# Substitutions in a nanobody against ferrous iron transport protein A

The target was ferrous iron transport protein A, or possibly one domain of it, from Candidatus Methanomassiliicoccus intestinalis.

Target sequence: MGDTMLLSMAESGENVEIKRISGKDETRRHLAGMGFIEGQRVTVISELAGGLILEIRGARIAIDRGMANRIVCE

Starting nanobody, numbered sequentially along the chain: QVQLVETGGGLVQAGGSLRLSCAASGRPISDFVMAWFRQAPGTEREFVALIFSGGSSNYADSVKGRFVISRDNDKNMAYLQMNSLKSEDTAIYYCGAQFLFFLYGDIVQDDGWYWGQGTQVTVSS

The two are predicted to dock like this:
């Protein structure tokens, strides 16, 4: 069952699959270029006020909550 | 485009303190994660601290409890207060702004990331 959610809603330990990034601006293109594209799996390491710590392809990254709200996952 | 300029580096004795400043221009920092990384000679650039737009922060284990990152969105500034400095803190410190940062691993994807030119911190024994 493909329940979608925003990346900002994911809990620590969840592994989610990117479905799309909302918006058409330069920021969306940068995220896609960094691998935030449909089909990419991401693990949420930590939820923090204002943002998340993620793991993608063995790299650990921090993402702002506002930007995480633009990333649709399931 | 955002331009970042670090200041506040210098020579300090072990146990001392320094405060680094990162001045941003071109865009408001309110939309960015702000971060500090450092690089000592012969080492890879390593994560030090970050602060989300909402004010929550995260630190490398090696500096936790000694360093404090902060931001002032109205002045378009970020800061790193460094206390109880040790010789291993000697490095060039870089301020960064982006929607995400690689915390561990190589910083090879530099596309669209905004970095300053760095400020030297030297801790003498």

All structures and binding effects described here were predicted by computation, and none was measured in a laboratory.

## 1. F99L

The first variant carried F99L in the nanobody's CDR3, which was predicted to hurt binding. Neither sequence settled into a reliable position on the target, so no contact could explain the cost of exchanging an aromatic ring for a smaller aliphatic group. The starting sequence remained the working design.

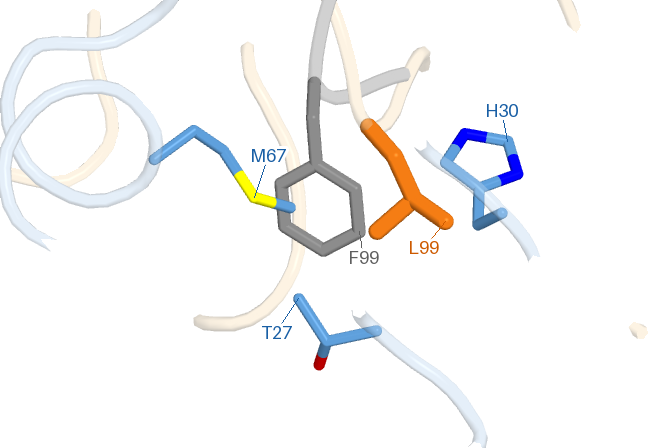
F99L near target T27, H30 and M67, with the old side chain in gray, the new one in orange and target residues in blue. Only one of the repeated predictions is pictured each time, with dashes for its possible hydrogen bonds; a bond that most other predictions lack is treated as absent in the text.

## 2. S53L+F101H

Modelling indicated that S53L+F101H weakened the interface. The pair removed a hydroxyl from CDR2 and put a more polar ring in CDR3. Placement on the target remained uncertain, leaving the loss unexplained, and neither substitution was kept.

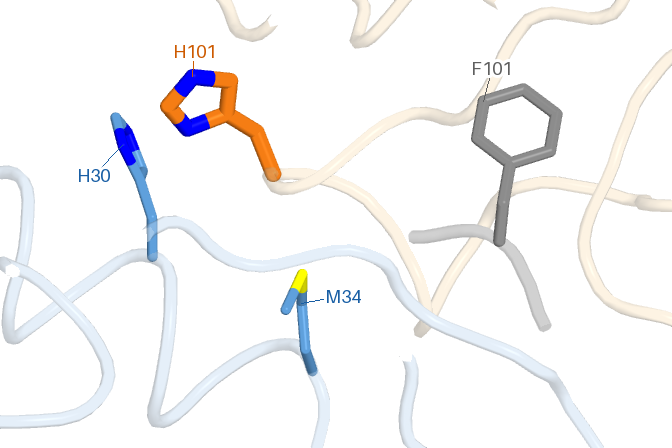
F101H near target H30 and M34, with the old binder laid onto the new pose.

## 3. G54S

The binder bearing G54S in CDR2 was predicted to bind better than the working design, and replaced it. A defined binding arrangement now emerged, in which the new serine just grazed target G50. Such a light contact hardly explained the gain; serine, being less flexible than glycine, may have steadied the loop.

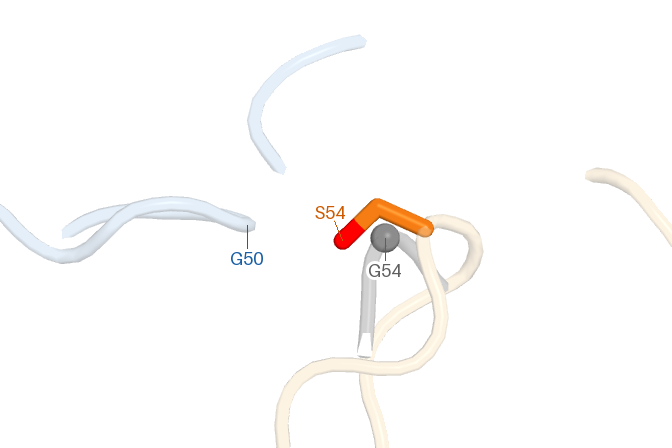
G54S beside target G50.

## 4. F52W+S56G

Next came F52W+S56G, both in CDR2, which greatly helped predicted binding. Like the phenylalanine before it, binder W52 lay against target L48, G50, G51, I63 and D64, although it lost A62. Binder position 56 still brushed target A49 but no longer G50.

In CDR3, binder F99 gained packing on target helix residues H30 and L31, and binder F101 on target A62, while binder Y104 left target R60. The pair may have seated CDR3 better, though neither substitution could be credited alone. Both entered the working design.

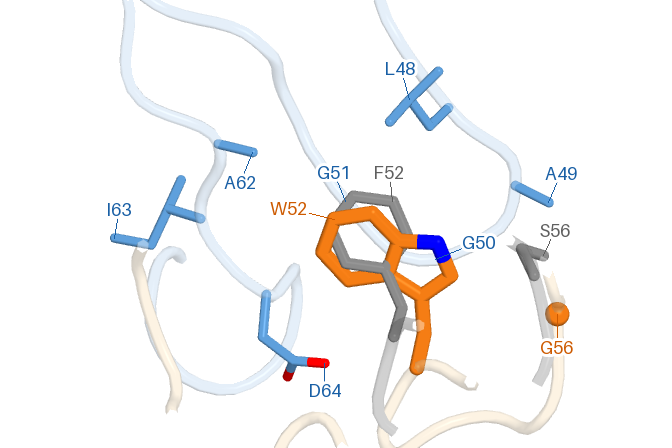
F52W+S56G with target L48, A49, G50, G51 and A62 to D64.

## 5. L100F+F102P

According to the model, L100F+F102P in CDR3 severely weakened the interface. Binder L100 had occupied a hydrophobic patch formed by target L31, M34, F36, I61 and I63; phenylalanine reached only M34 and I61. Binder F102 had covered target M34, A59 and I61, whereas proline merely skimmed R60. Binder F99 also lost target L31. Reduced hydrophobic burial probably accounted for the decline, and the pair was discarded.

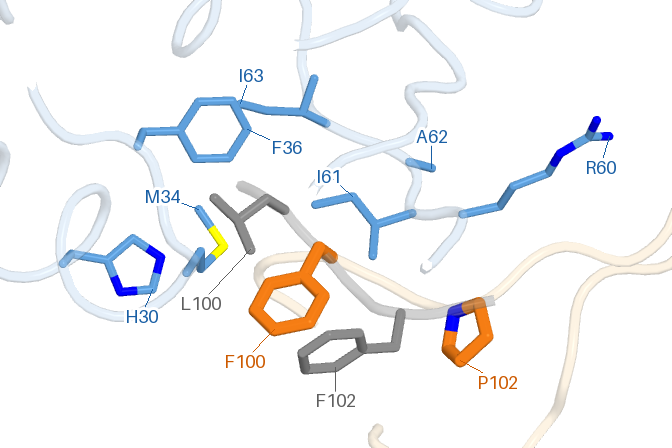
L100F+F102P with target H30, M34, F36 and R60 to I63.

## 6. V33A+F99L

The binder bearing V33A+F99L was expected to bind far worse than the working design, and was dropped. In CDR1, binder V33 had rested on target D64. Binder F99 had packed against target H30, L31 and M67 and shared a backbone hydrogen bond with D64. With both side chains smaller, no dependable placement remained, perhaps because too little surface was covered.

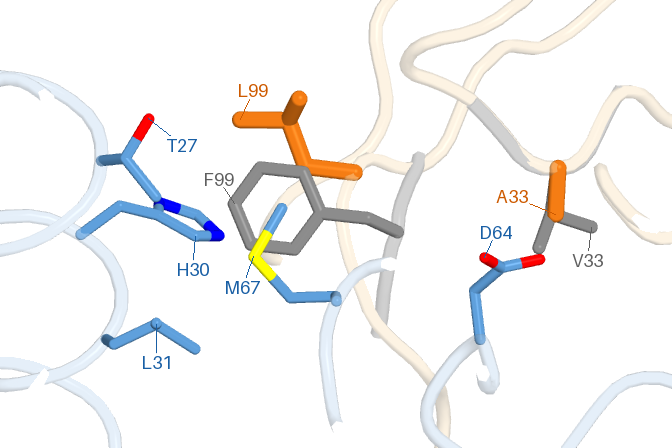
V33A+F99L laid onto the earlier design's pose, near target T27, H30, L31, D64 and M67.

## 7. S53N

The CDR2 substitution S53N badly hurt predicted binding and was not retained. Binder S53 had hydrogen-bonded to target D64 through both backbone and side chain; asparagine kept only the backbone bond.

The nanobody shifted, so that its F101 gained target L31, M34 and I63, but its V33 left D64 and its F99 lost both L31 and the backbone bond to D64. The longer amide apparently fitted poorly where the short hydroxyl had sat.

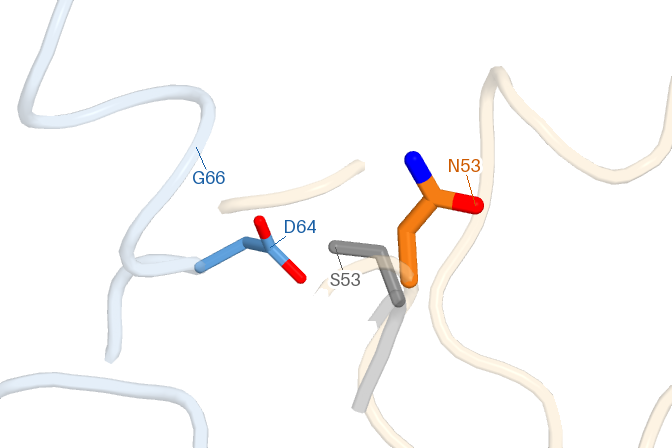
S53N beside target D64 and G66.

## 8. F99Y+L100Q

The model indicated that F99Y+L100Q greatly weakened the interface. Binder F99 and L100 had covered largely nonpolar target surface, including L31, M34 and M67, and the variant could no longer be placed with confidence. Burying a hydroxyl or amide without a partner is costly, which may explain the result, although the two effects were not separated. The working design was unchanged.

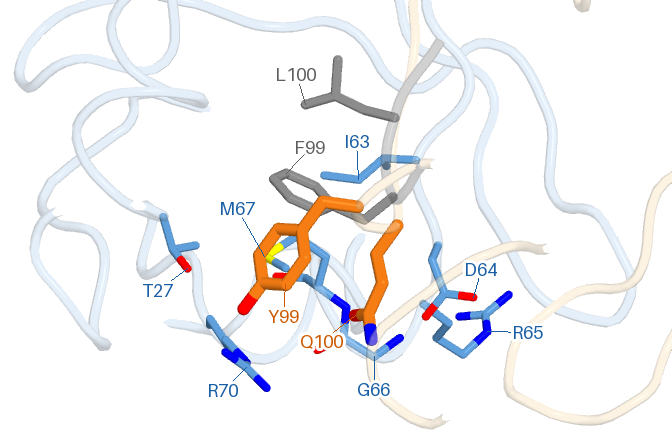
F99Y+L100Q laid onto the earlier design's pose, near target T27, I63 to M67 and R70.

## 9. F101I

The binder bearing F101I was predicted to bind much less well than the working design, and was set aside. Isoleucine preserved both the packing and the backbone hydrogen bond with target A62, so its own contacts did not explain the loss. Binder F99, however, lost target L31 and its backbone bond to D64, suggesting that the ring at 101 helped position the neighbouring part of CDR3.

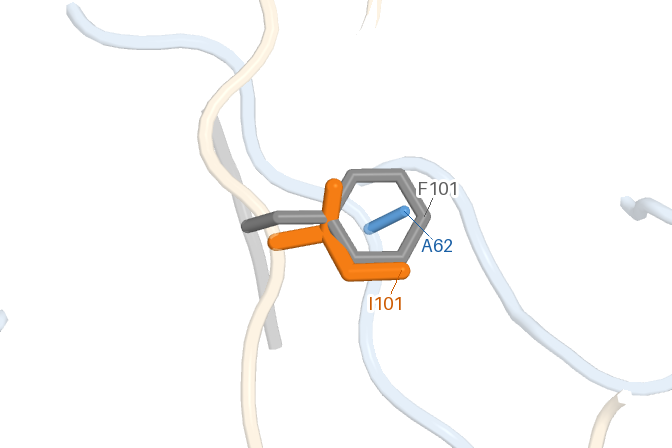
F101I beside target A62.

## 10. W52R+G105V

The next pair, W52R+G105V, sharply reduced predicted binding and left no reliable arrangement on the target. A flexible, charged arginine replaced the flat binder ring that had covered target L48, G50, G51, I63 and D64. In CDR3, valine added bulk where binder G105 had only grazed target R60. Either could have been disruptive, and neither was carried forward.

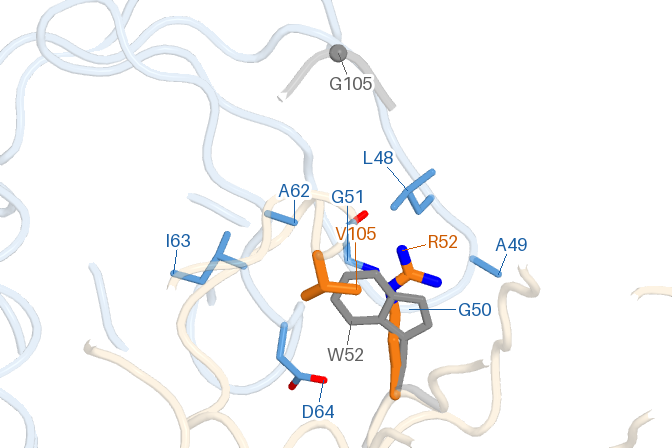
W52R+G105V laid onto the earlier design's pose, near target L48 to G51 and A62 to D64.

## 11. F101L

In the model, F101L weakened the interface severely. Binder F101 had packed on target A62 and bonded to its backbone, but with leucine the complex was no longer well defined. Taken with F101I, this suggested that the position needed phenylalanine's size or flat shape as well as its hydrophobicity. Phenylalanine stayed.

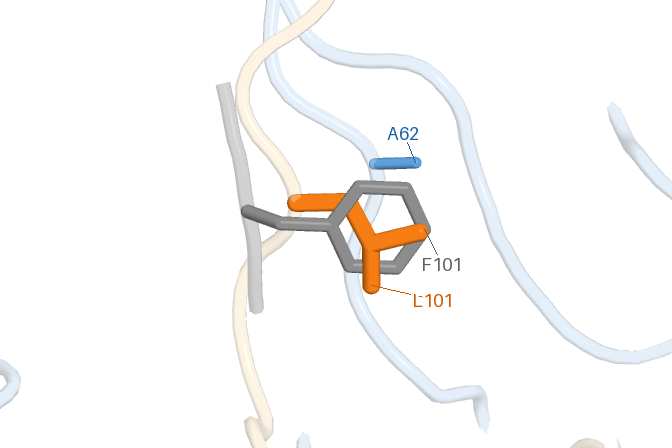
F101L beside target A62.

## 12. D106S

The binder bearing D106S in CDR3 was expected to bind about as well as the working design. Neither aspartate nor serine touched the target consistently, so the negative charge appeared dispensable. The substitution was not adopted.

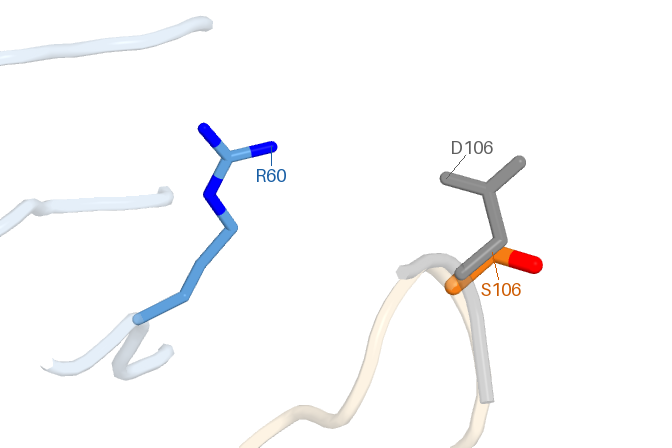
D106S near target R60.

## 13. W52F+L100F

The combination W52F+L100F left predicted binding roughly unchanged and was not kept. Binder F52 retained the tryptophan's contacts and added target A49. Binder F100 kept target L31, M34 and I63, gained H30, and lost F36 and I61.

Elsewhere, binder R27 formed a salt bridge with target E26, and binder N58 bonded to the backbone of target A49. These gains may have offset the loss of binder V33 packing and the S53 side-chain bond at target D64, and of binder F99 packing on target L31. The tolerance of F100 here cast suspicion on F102P in variant 5, without isolating it.

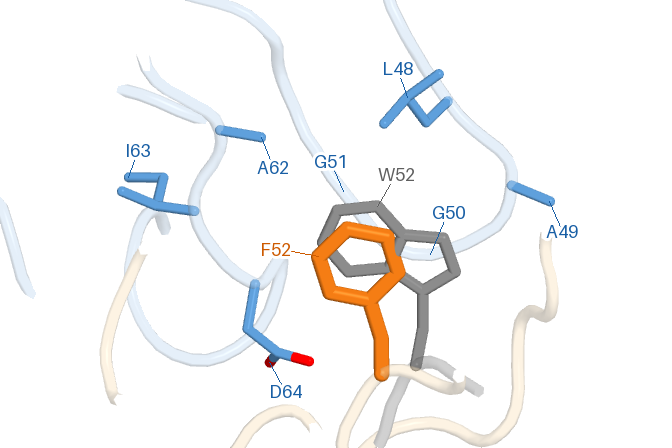
W52F with target L48 to G51 and A62 to D64.

## 14. Y114E

Modelling showed Y114E in CDR3 leaving the interface essentially intact. Neither residue made a lasting contact with the target, which probably explained why so large a chemical change mattered so little. The working design kept tyrosine.

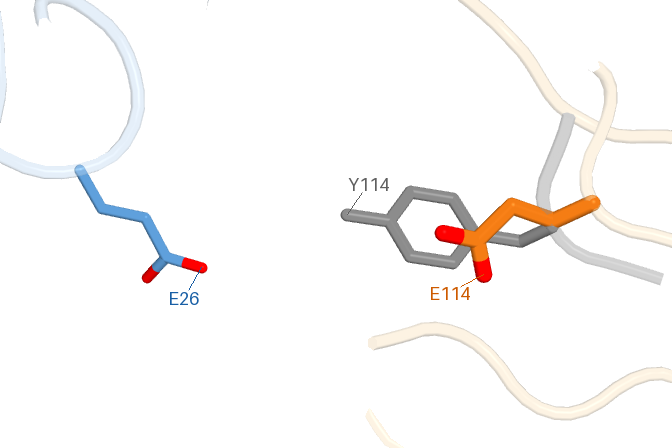
Y114E near target E26.

## 15. L100P

The binder bearing L100P was predicted to bind far worse than the working design, and was discarded. Leucine had filled the target's hydrophobic patch, whereas the proline variant found no clear placement. Proline restricts the backbone, and here it may have distorted the segment in which binder F99 and F101 bonded to the target strand.

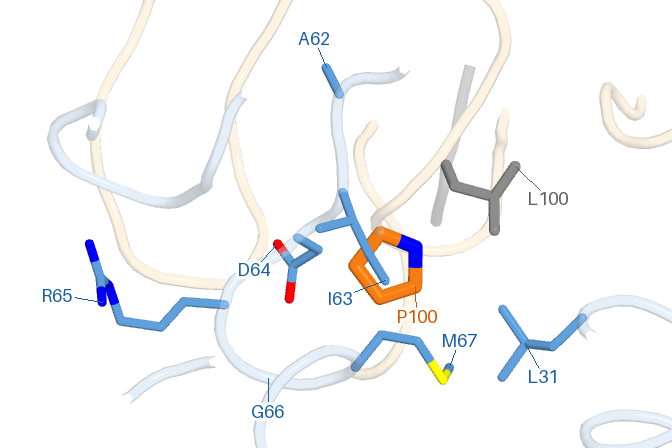
L100P laid onto the earlier design's pose, near target L31 and A62 to M67.

## 16. L100V

The substitution L100V greatly helped predicted binding and joined the working design. Valine kept target L31, M34, F36 and I63 but gave up I61, while the backbone of binder framework residue Q1 gained a hydrogen bond to target E26. These small differences did not readily explain so large a gain. Valine favors extended backbones, and may have supported pairing with the target strand while still filling the patch.

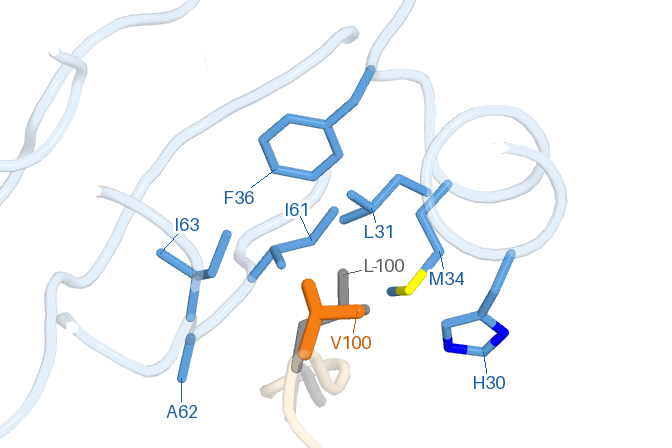
L100V with target H30, L31, M34, F36 and I61 to I63.

## 17. S53Y+V100L

The model indicated that S53Y+V100L greatly weakened the interface. Binder Y53 lost serine's side-chain bond to target D64 but kept the backbone bond, packed on D64, G66 and M67, and bonded to the M67 backbone. Binder L100 regained target I61 but lost L31 and F36.

Binder R27 gained a salt bridge to target E26 and binder W52 gained target A62 and I63, while binder Q1, V33 and F99 lost target E26, D64 and T27, respectively. Because V100L reversed a large gain, the decline could not be assigned to tyrosine. Neither substitution was kept.

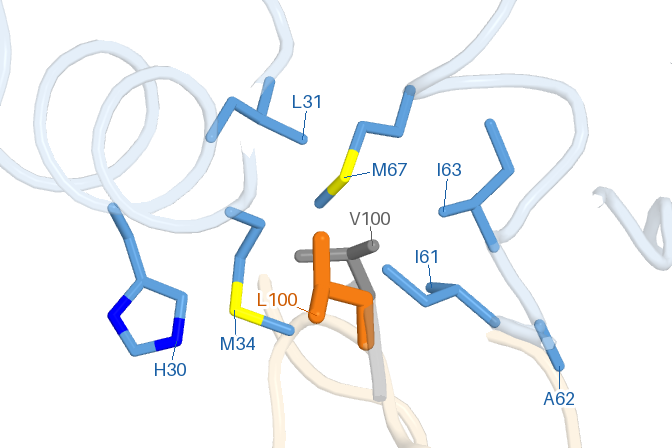
V100L with target H30, L31, M34, I61 to I63 and M67.

## The final design and what the target favors

The best design was variant 16, carrying F52W+G54S+S56G+L100V. It had a confidently modelled interface and was predicted to bind far better than the starting nanobody.

Final sequence: QVQLVETGGGLVQAGGSLRLSCAASGRPISDFVMAWFRQAPGTEREFVALIWSSGGSNYADSVKGRFVISRDNDKNMAYLQMNSLKSEDTAIYYCGAQFVFFLYGDIVQDDGWYWGQGTQVTVSS

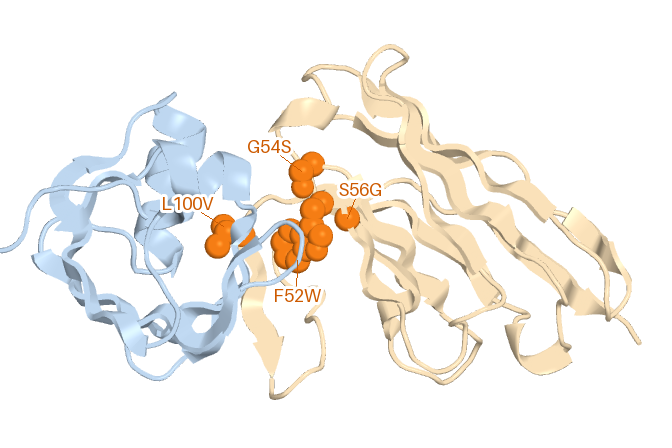
The final complex, with the target in pale blue, the binder in pale orange and side chains that differ from the start as orange spheres.

The predictions favored a hydrophobic CDR3 running alongside a target strand, with binder F99, F101 and L103 making backbone hydrogen bonds to target D64, A62 and R60, respectively. Phenylalanine was preferred at binder 99, against the target helices, and at 101, over target A62. Valine did best at binder 100, in the patch of target L31, M34, F36 and I63. Binder F102 covered target M34, A59 and I61, and binder L103 reached target I53.

Beside this core, the predictions favored an aromatic ring at binder 52 against target L48, G50 and G51, serine at 54, and serine at 53 bonded to target D64. Glycine at binder 56 was favored only as part of a pair. Binder V33 rested on target D64, and binder D31 formed a salt bridge with target R70, although that bridge was never tested by substitution.

The predictions argued against proline at binder 100, leucine or isoleucine at 101, leucine at 99 and asparagine at 53. Less certainly, since they were tried only in pairs, they disfavored proline at 102, arginine at 52 and polar groups at 99 and 100.